A minibinder for a Rhodobacterales metal-binding protein

The starting design was a helical minibinder of 94 residues, set against a patch of helix, strand and loop on a metal-binding protein from Rhodobacterales. All structures described here were computed, and every outcome was a prediction made from the modelled interface rather than a measurement.

Target sequence: MDRIVICSTCETGDGVRDGSGFAERLRMALGAGTLVQEHPCLSMCAQPLSLAFSAPGKATYLFAGIDPARDLDDTLAFAALYAAQPDGWIEDARGAGRLRFCLVGRVPA

Starting binder sequence: GESWEEIIKELFKGEMLKELLREAKKDRSPKTVRRLANEFVDHFKMADDDVPKELLRKIRGEMIRLFAQKDPEKEAEKYKRKIIALARAAEAAA

Predicted starting complex, target first:
């Protein structure tokens, strides 16, 4: 099962904690096929909003600088690309729009 | 889609390059410098899978030189301009 972990305590736009709201919007859009979890710290608090994609046997992707007001659709697009790859290694991420530029790093399975 | 120049501009604003520059400042060994350049090029290819291999090779060379600088963060704008020039030339030839 694909998993998205979102930092729940990181503040965007000075003093705004949008992580839990973004997680809820992702849950509503993705349904039961993807597990959306919140975690109080991903050690990326200097670069809010941060989130990670992972799954057993798949590559792990770490993102920072996600804008909850603008980046929902691109996050959903990345989720679809990630779901389509058995090993999670996305060769062509053009469909994920702005998320391409929020990627901090990725680790192969 | 975006031009290769536009993609380079976005990558230079991004968090990935900031982290690579910080790492290069701490360790400028040839093995580390080559790995960091490969990571940058991998991101570029992921952002646009149609980028020519020749352009990737030239950009990798410039990124190696950037990451080998004593203060890579200070030098980043100079090398950004160099690889934008390479991208513009490649786009004009395409």
């Amino acid at each position: 099962m694909d998993r998205i972990v979102i930092c729940s305590t990181c503040e965007t736009g000075d003093g705004v904690r949008d992580g839990s709201g973004f997680a809820e919007r992702l849950r509503m859009a993705l349904g039961a096929g993807t597990l959306v979890q919140e975690h109080p710290c991903l050690s990326m608090c200097a670069q809010p909003l941060s989130l990670a994609f992972s799954a057993p046997g798949k590559a792990t992707y770490l993102f920072a600088g996600i804008d909850p007001a603008r980046d929902l659709d691109d996050t959903l697009a990345f989720a679809a690309l990630y779901a389509a790859q058995p090993d999670g290694w996305i060769e062509d991420a053009r469909g994920a729009g702005r998320l391409r530029f929020c990627l901090v790093g990725r680790v192969p399975a | 889609g975006e031009s290769w120049e536009e993609i380079i501009k976005e990558l230079f604003k991004g968090e990935m390059l900031k982290e690579l520059l910080r790492e290069a400042k701490k360790d400028r060994s040839p093995k580390t410098v080559r790995r960091l350049a490969n990571e940058f090029v991998d991101h570029f290819k992921m952002a646009d899978d149609d980028v020519p291999k020749e352009l990737l090779r030239k950009i990798r060379g410039e990124m190696i030189r950037l990451f080998a600088q004593k203060d890579p963060e200070k030098e980043a704008e100079k090398y950004k301009r160099k690889i934008i020039a390479l991208a513009r030339a490649a786009e004009a030839a395409a």

The binder's Glu10 and Leu11, in its first helix, rested on target Phe101, while Glu15, in its second, met target Gln47 and Ala64. Its third helix laid His43 and Met46 against target Leu103, and the backbones of binder Met46 and Ala47 hydrogen-bonded to target Ala93 and Arg100, respectively. Salt bridges joined binder Glu2 to target Arg100, binder Asp42 to target Arg106, and binder Asp48 and Asp50 to target Arg94. Each candidate was made by mutating the current lead, the best binder up to that point.

The first candidate changed glycine 14 to serine, at a loop position that only grazed target Phe101. The mutation was expected to hurt and was dropped. The binder could no longer be placed reliably on the target; perhaps the loop needed a backbone shape that glycine adopts more easily.

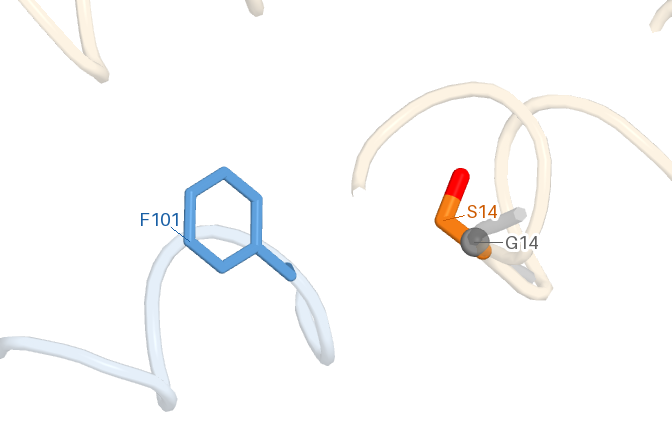
Glycine 14 to serine beside target Phe101, with the old side chain in gray, the new one in orange and the target in blue. Throughout, dashed lines are the polar contacts of just the one model drawn; the description keeps to bonds found in a majority of the models.

Glutamate 15 to proline replaced a side chain that hydrogen-bonded to target Gln47 and lay against it and Ala64. This was predicted to be highly advantageous, and the candidate became the current lead. Proline gave up target Gln47 but nestled against Ala64, Cys102 and Val104. Its ring probably suited this nonpolar patch better than a carboxylate, and proline is often well accommodated at the start of a helix.

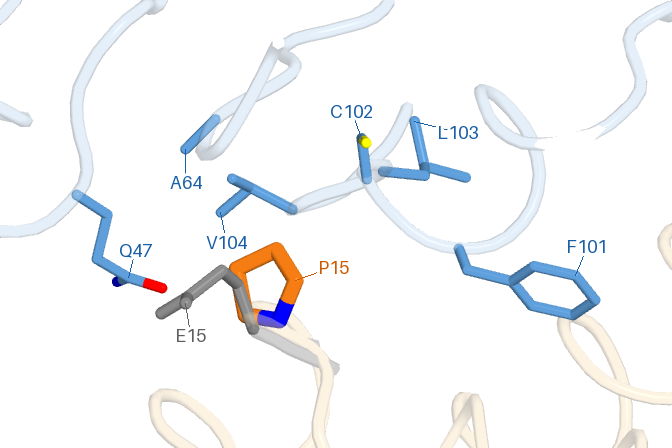
Glutamate 15 to proline, with target Gln47, Ala64, Cys102 and Val104.

Methionine 46 to histidine altered a residue that leaned on target Ala93, Leu103 and Arg106. The change was predicted to be damaging and was not kept. Histidine preserved the backbone hydrogen bond and the other contacts but lost target Leu103. Its rigid, polar ring may have fitted poorly where flexible methionine had lain.

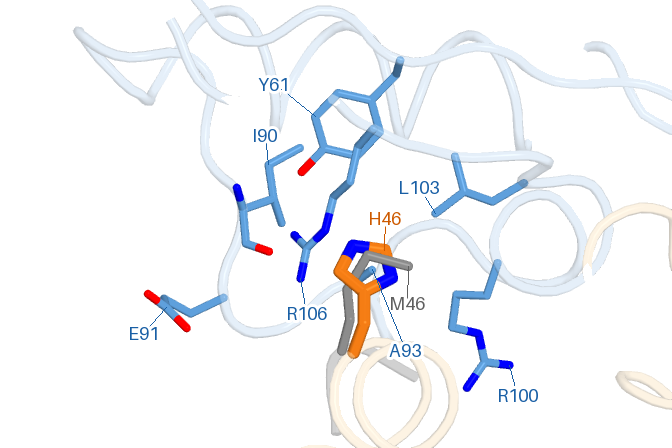
Methionine 46 to histidine, with target Ala93, Leu103 and Arg106.

The next candidate combined glutamate 10 to phenylalanine with proline 15 to isoleucine. The glutamate had touched target Phe101, and the proline target Ala64, Cys102 and Val104. Together the mutations were expected to hurt badly, so the current lead stood. No trustworthy model of the complex emerged, and neither mutation could be blamed alone.

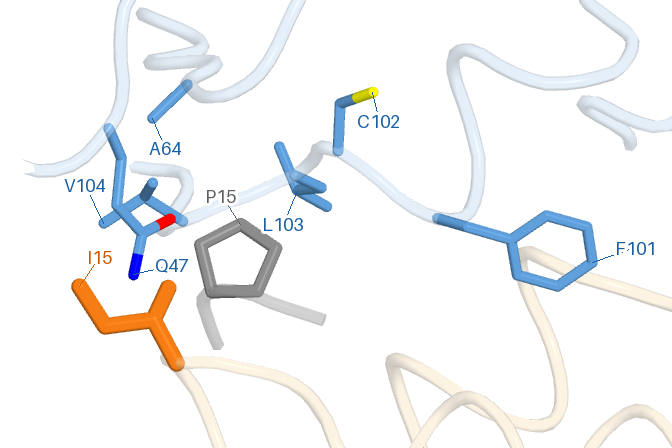
Proline 15 to isoleucine, with target Ala64, Cys102 and Val104.

Glutamate 10 to tyrosine changed only the first of those positions, where the side chain rested on target Phe101. Predicted to be damaging, it was set aside. Tyrosine still met that ring, but binder Met46 lost contact with target Arg106, suggesting that the extra bulk shifted the binder's seating.

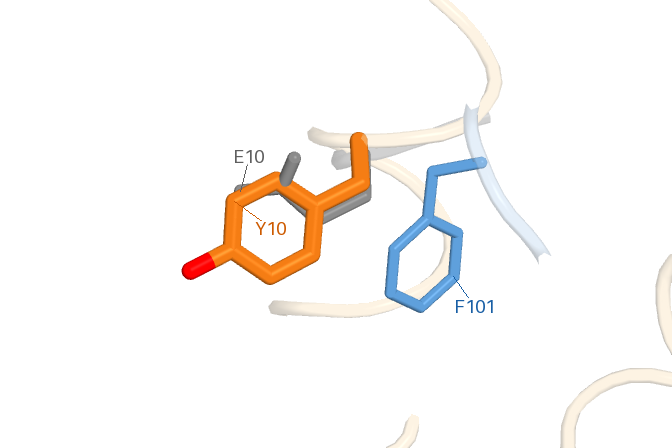
Glutamate 10 to tyrosine, beside target Phe101.

Glutamate 2 to tyrosine was paired with glutamate 10 to glutamine, replacing the partners of target Arg100 and Phe101, respectively. The pair was expected to hurt and was discarded. Both new residues touched target Phe101, and the tyrosine and binder Met46 lay against target Arg100, but the salt bridge was gone. That loss was a plausible cause, although the two mutations were not separated.

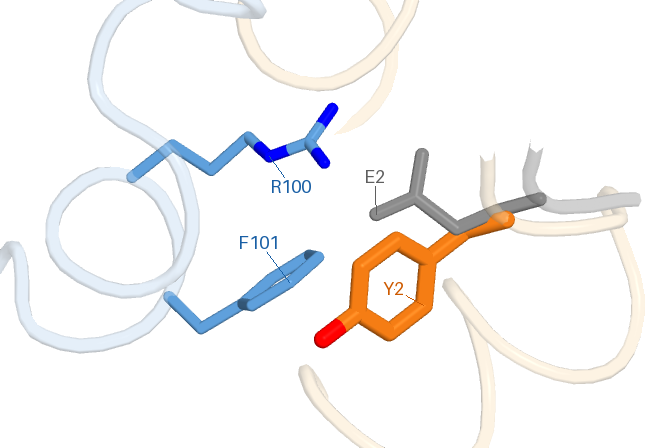
Glutamate 2 to tyrosine, with target Arg100 and Phe101.

Aspartate 48 to leucine exchanged a salt-bridge partner of target Arg94 for a hydrocarbon. It was predicted to be damaging, leaving the current lead in place. Leucine hardly reached the arginine. Binder Asp49 left target Asp92 to pair with that arginine, binder Asp50 lost its own bridge, and binder Met46 parted from target Arg106. The cost may have come from this wider rearrangement around a bulky side chain.

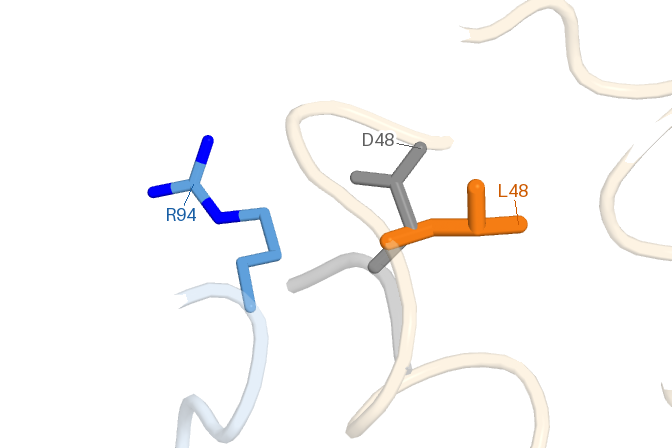
Aspartate 48 to leucine, beside target Arg94.

Glutamate 2 to tryptophan replaced the acid paired with target Arg100, this time as a single mutation. It was expected to hurt and was not retained. Tryptophan settled on target Phe101 while binder Leu11 lost its contact there, and binder Met46 gained one with target Arg100. The ring apparently displaced an existing contact at the price of a salt bridge.

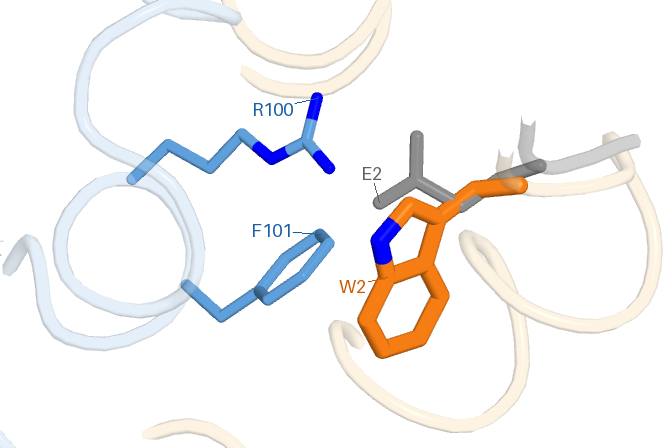
Glutamate 2 to tryptophan, with target Arg100 and Phe101.

Methionine 16 to tryptophan enlarged a second-helix residue that touched target Val104 and shared a backbone hydrogen bond with target Leu103. The mutation was predicted to be severely damaging and was dropped. Tryptophan kept the bond and spread over target Leu103, Val104 and Gly105, while binder Met46 lost target Arg106. Crowding was a possible cause, but the contacts alone did not explain so large an effect.

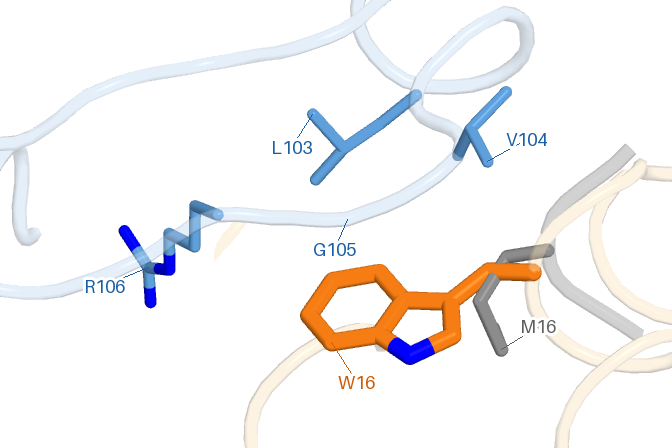
Methionine 16 to tryptophan, with target Leu103, Val104, Gly105 and Arg106.

In the third helix, aspartate 42 to tyrosine replaced the charged partner of target Arg106. This was expected to hurt, and the current lead was unchanged. Tyrosine lay against target Trp89 and Arg106 and hydrogen-bonded to the former. These gains seemingly could not repay the lost salt bridge and the contacts that binder Met16, His43 and Met46 gave up.

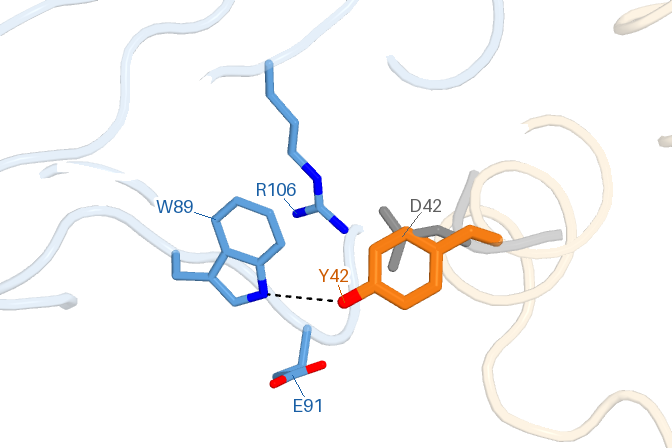
Aspartate 42 to tyrosine, with target Trp89, Glu91 and Arg106.

Alanine 47 to glycine removed the methyl group from a residue that sat against target Arg100 and hydrogen-bonded to it through the backbone. The change was predicted to be very damaging and was rejected. No dependable bound arrangement was obtained. Glycine, a poor helix former, may have loosened the end of the third helix.

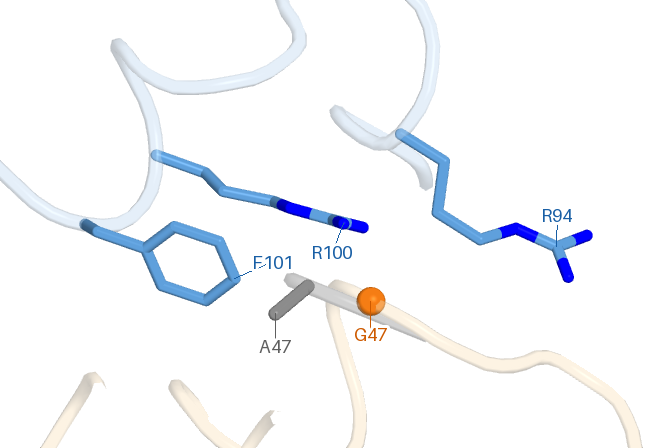
Alanine 47 to glycine, with target Arg94, Arg100 and Phe101.

Alanine 47 to glutamate put a longer, acidic side chain at the same contact with target Arg100. Expected to hurt greatly, it too was rejected. The binder's placement was again uncertain. Despite the nearby positive charge, the site appeared to need a residue that was both small and comfortable in a helix.

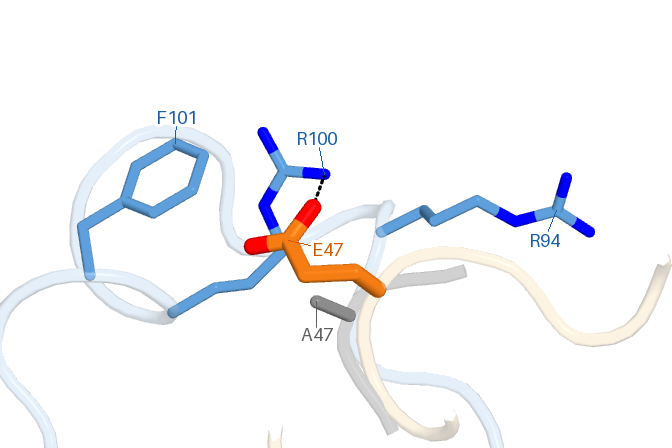
Alanine 47 to glutamate, with target Arg94, Arg100 and Phe101.

Proline 15 to valine replaced the ring lying on target Ala64, Cys102 and Val104. The mutation was predicted to be damaging, so proline stayed. Valine kept those contacts and added target Gln47, which also gained a hydrogen bond from binder Glu19. However, binder Ile7 lost target Phe101 and binder Met16 lost target Val104. Proline's constrained backbone may therefore have helped position its neighbours.

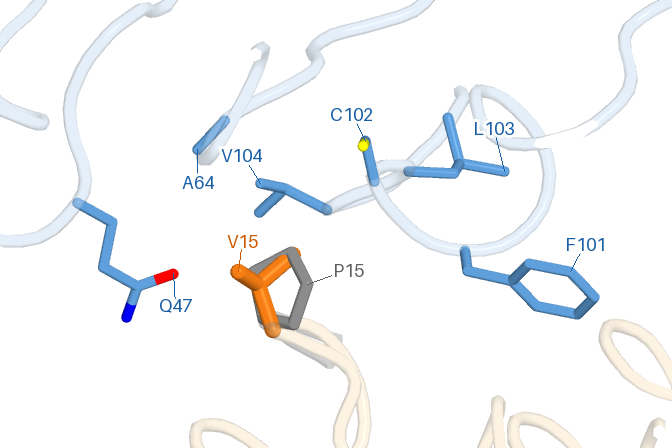
Proline 15 to valine, with target Gln47, Ala64, Cys102 and Val104.

Another candidate joined glutamate 19 to arginine with aspartate 48 to alanine. The glutamate, in the second helix, had only brushed target Met44, Gln47 and Val104; the aspartate had paired with target Arg94. The combination was expected to help and became the current lead. The new arginine hydrogen-bonded to the backbone of target Val104, and binder Met16 gained contact with target Leu103. The alanine scarcely met target Arg94, which now paired with binder Asp49 instead of Asp50. The added hydrogen bond may have contributed, but neither mutation was tested alone.

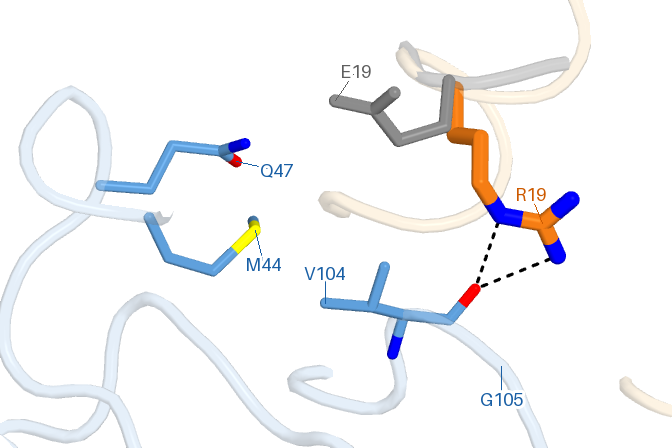
Glutamate 19 to arginine, with target Met44, Gln47, Val104 and Gly105.

Aspartate 49 to glycine then removed the loop side chain that lay against target Arg94 in that salt bridge. It was predicted to be advantageous and was carried into the current lead. Glycine made only glancing contact with target Asp92 and Arg94, so the contacts did not explain the gain. Removing a negative charge near target Asp92 was one possible reason.

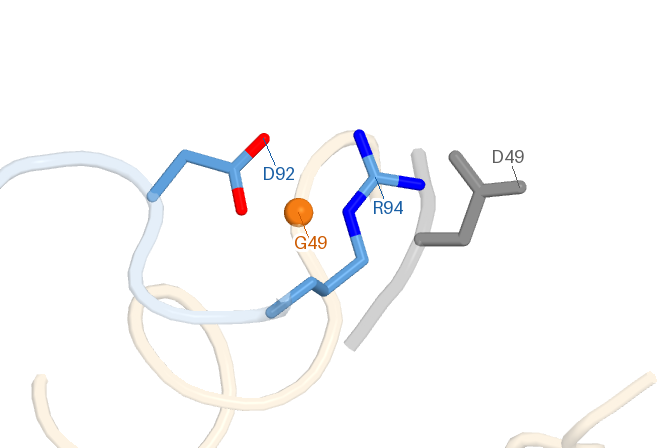
Aspartate 49 to glycine, with target Asp92 and Arg94.

Methionine 46 to serine shortened the side chain spanning target Ala93, Leu103 and Arg106. The mutation was predicted to be tolerated, with no clear gain, and methionine was retained. Serine kept only the backbone hydrogen bond; binder His43 came to rest on target Arg100, and binder Asp42 lost its salt bridge. Methionine's packing thus seemed dispensable here, hinting that histidine had suffered more from poor fit than from a missing contact.

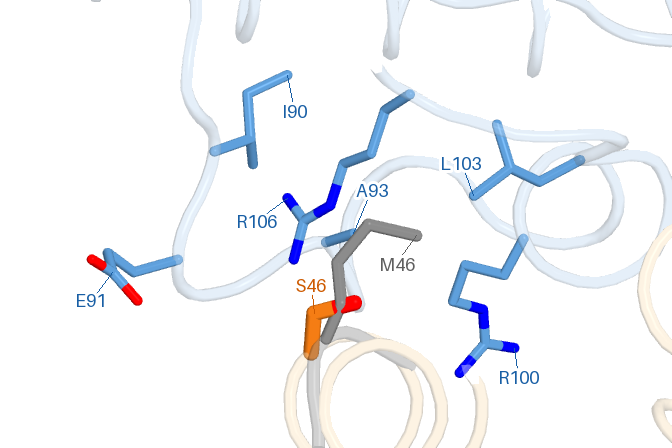
Methionine 46 to serine, with target Ala93, Leu103 and Arg106.

Leucine 21 to isoleucine altered a second-helix residue with no persistent target contact. It was expected neither to help nor to hurt and was not adopted. Isoleucine also stayed clear of the target, which probably accounted for the indifference.

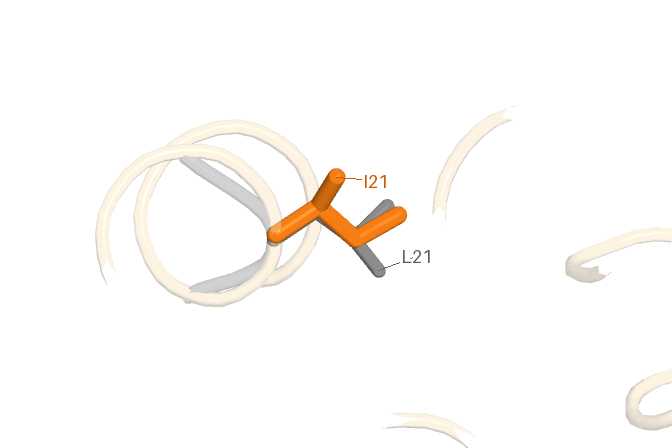
Leucine 21 to isoleucine, with no target residue near enough to draw.

Lysine 45 to phenylalanine came with glycine 49 to tyrosine. The lysine had grazed target Glu91, and the glycine target Asp92 and Arg94. The pair was predicted to be tolerated but did not displace the current lead. Phenylalanine remained peripheral, while tyrosine lay along target Glu91, Asp92 and Arg94. Unless the mutations offset each other, binder position 49 apparently did not depend on glycine's flexibility.

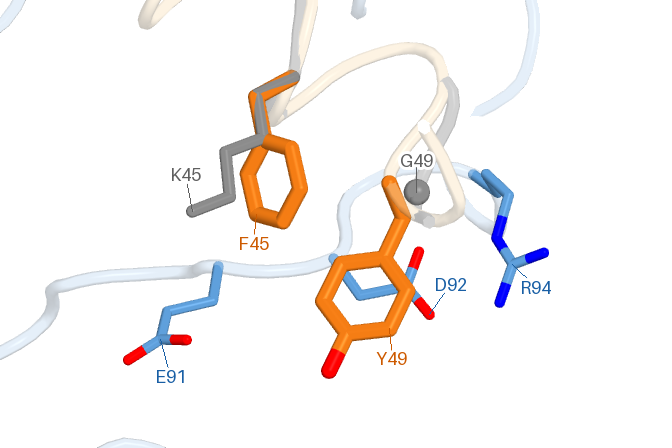
Lysine 45 to phenylalanine and glycine 49 to tyrosine, with target Glu91, Asp92 and Arg94.

The best design overall carried glutamate 15 to proline, glutamate 19 to arginine, aspartate 48 to alanine and aspartate 49 to glycine. Together these were predicted to be highly advantageous over the start, and the interface was modelled with confidence.

Final binder sequence: GESWEEIIKELFKGPMLKRLLREAKKDRSPKTVRRLANEFVDHFKMAAGDVPKELLRKIRGEMIRLFAQKDPEKEAEKYKRKIIALARAAEAAA

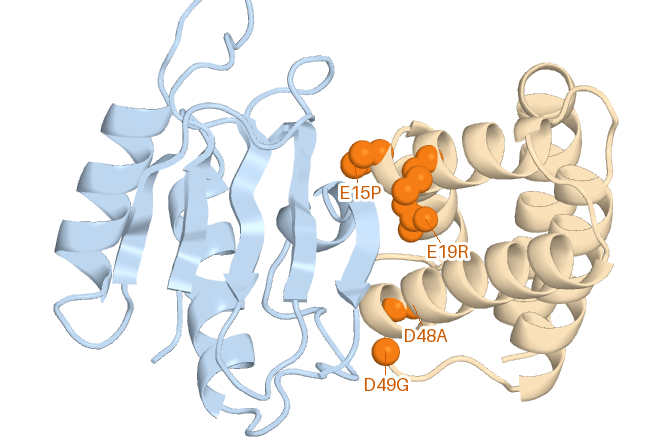
The final complex, with the target in pale blue, the binder in pale orange and side chains that differ from the start as orange spheres.

The predictions favored a binder that fitted compactly over the target's nonpolar patch and hydrogen-bonded to its backbone. Binder Ile7, Glu10 and Leu11 covered target Phe101, and binder Pro15, following Gly14, sat on target Ala64, Cys102 and Val104. Binder Met16, Arg19, His43 and Met46 bonded to the backbones of target Leu103, Val104, Arg100 and Ala93, respectively. Acids were favored at binder positions 2 and 42, facing target Arg100 and Arg106, and alanine at binder position 47. Binder position 46 accepted methionine or serine, and the best design had small, uncharged residues at 48 and 49, with no salt bridge to target Arg94.

The predictions disfavored aromatic replacements at binder positions 2, 10, 16 and 42, serine at 14, valine in place of proline at 15, histidine at 46, glycine or glutamate at 47, and leucine at 48. On this surface, they generally favored preserving the fit of neighbouring residues over adding contacts with a larger side chain.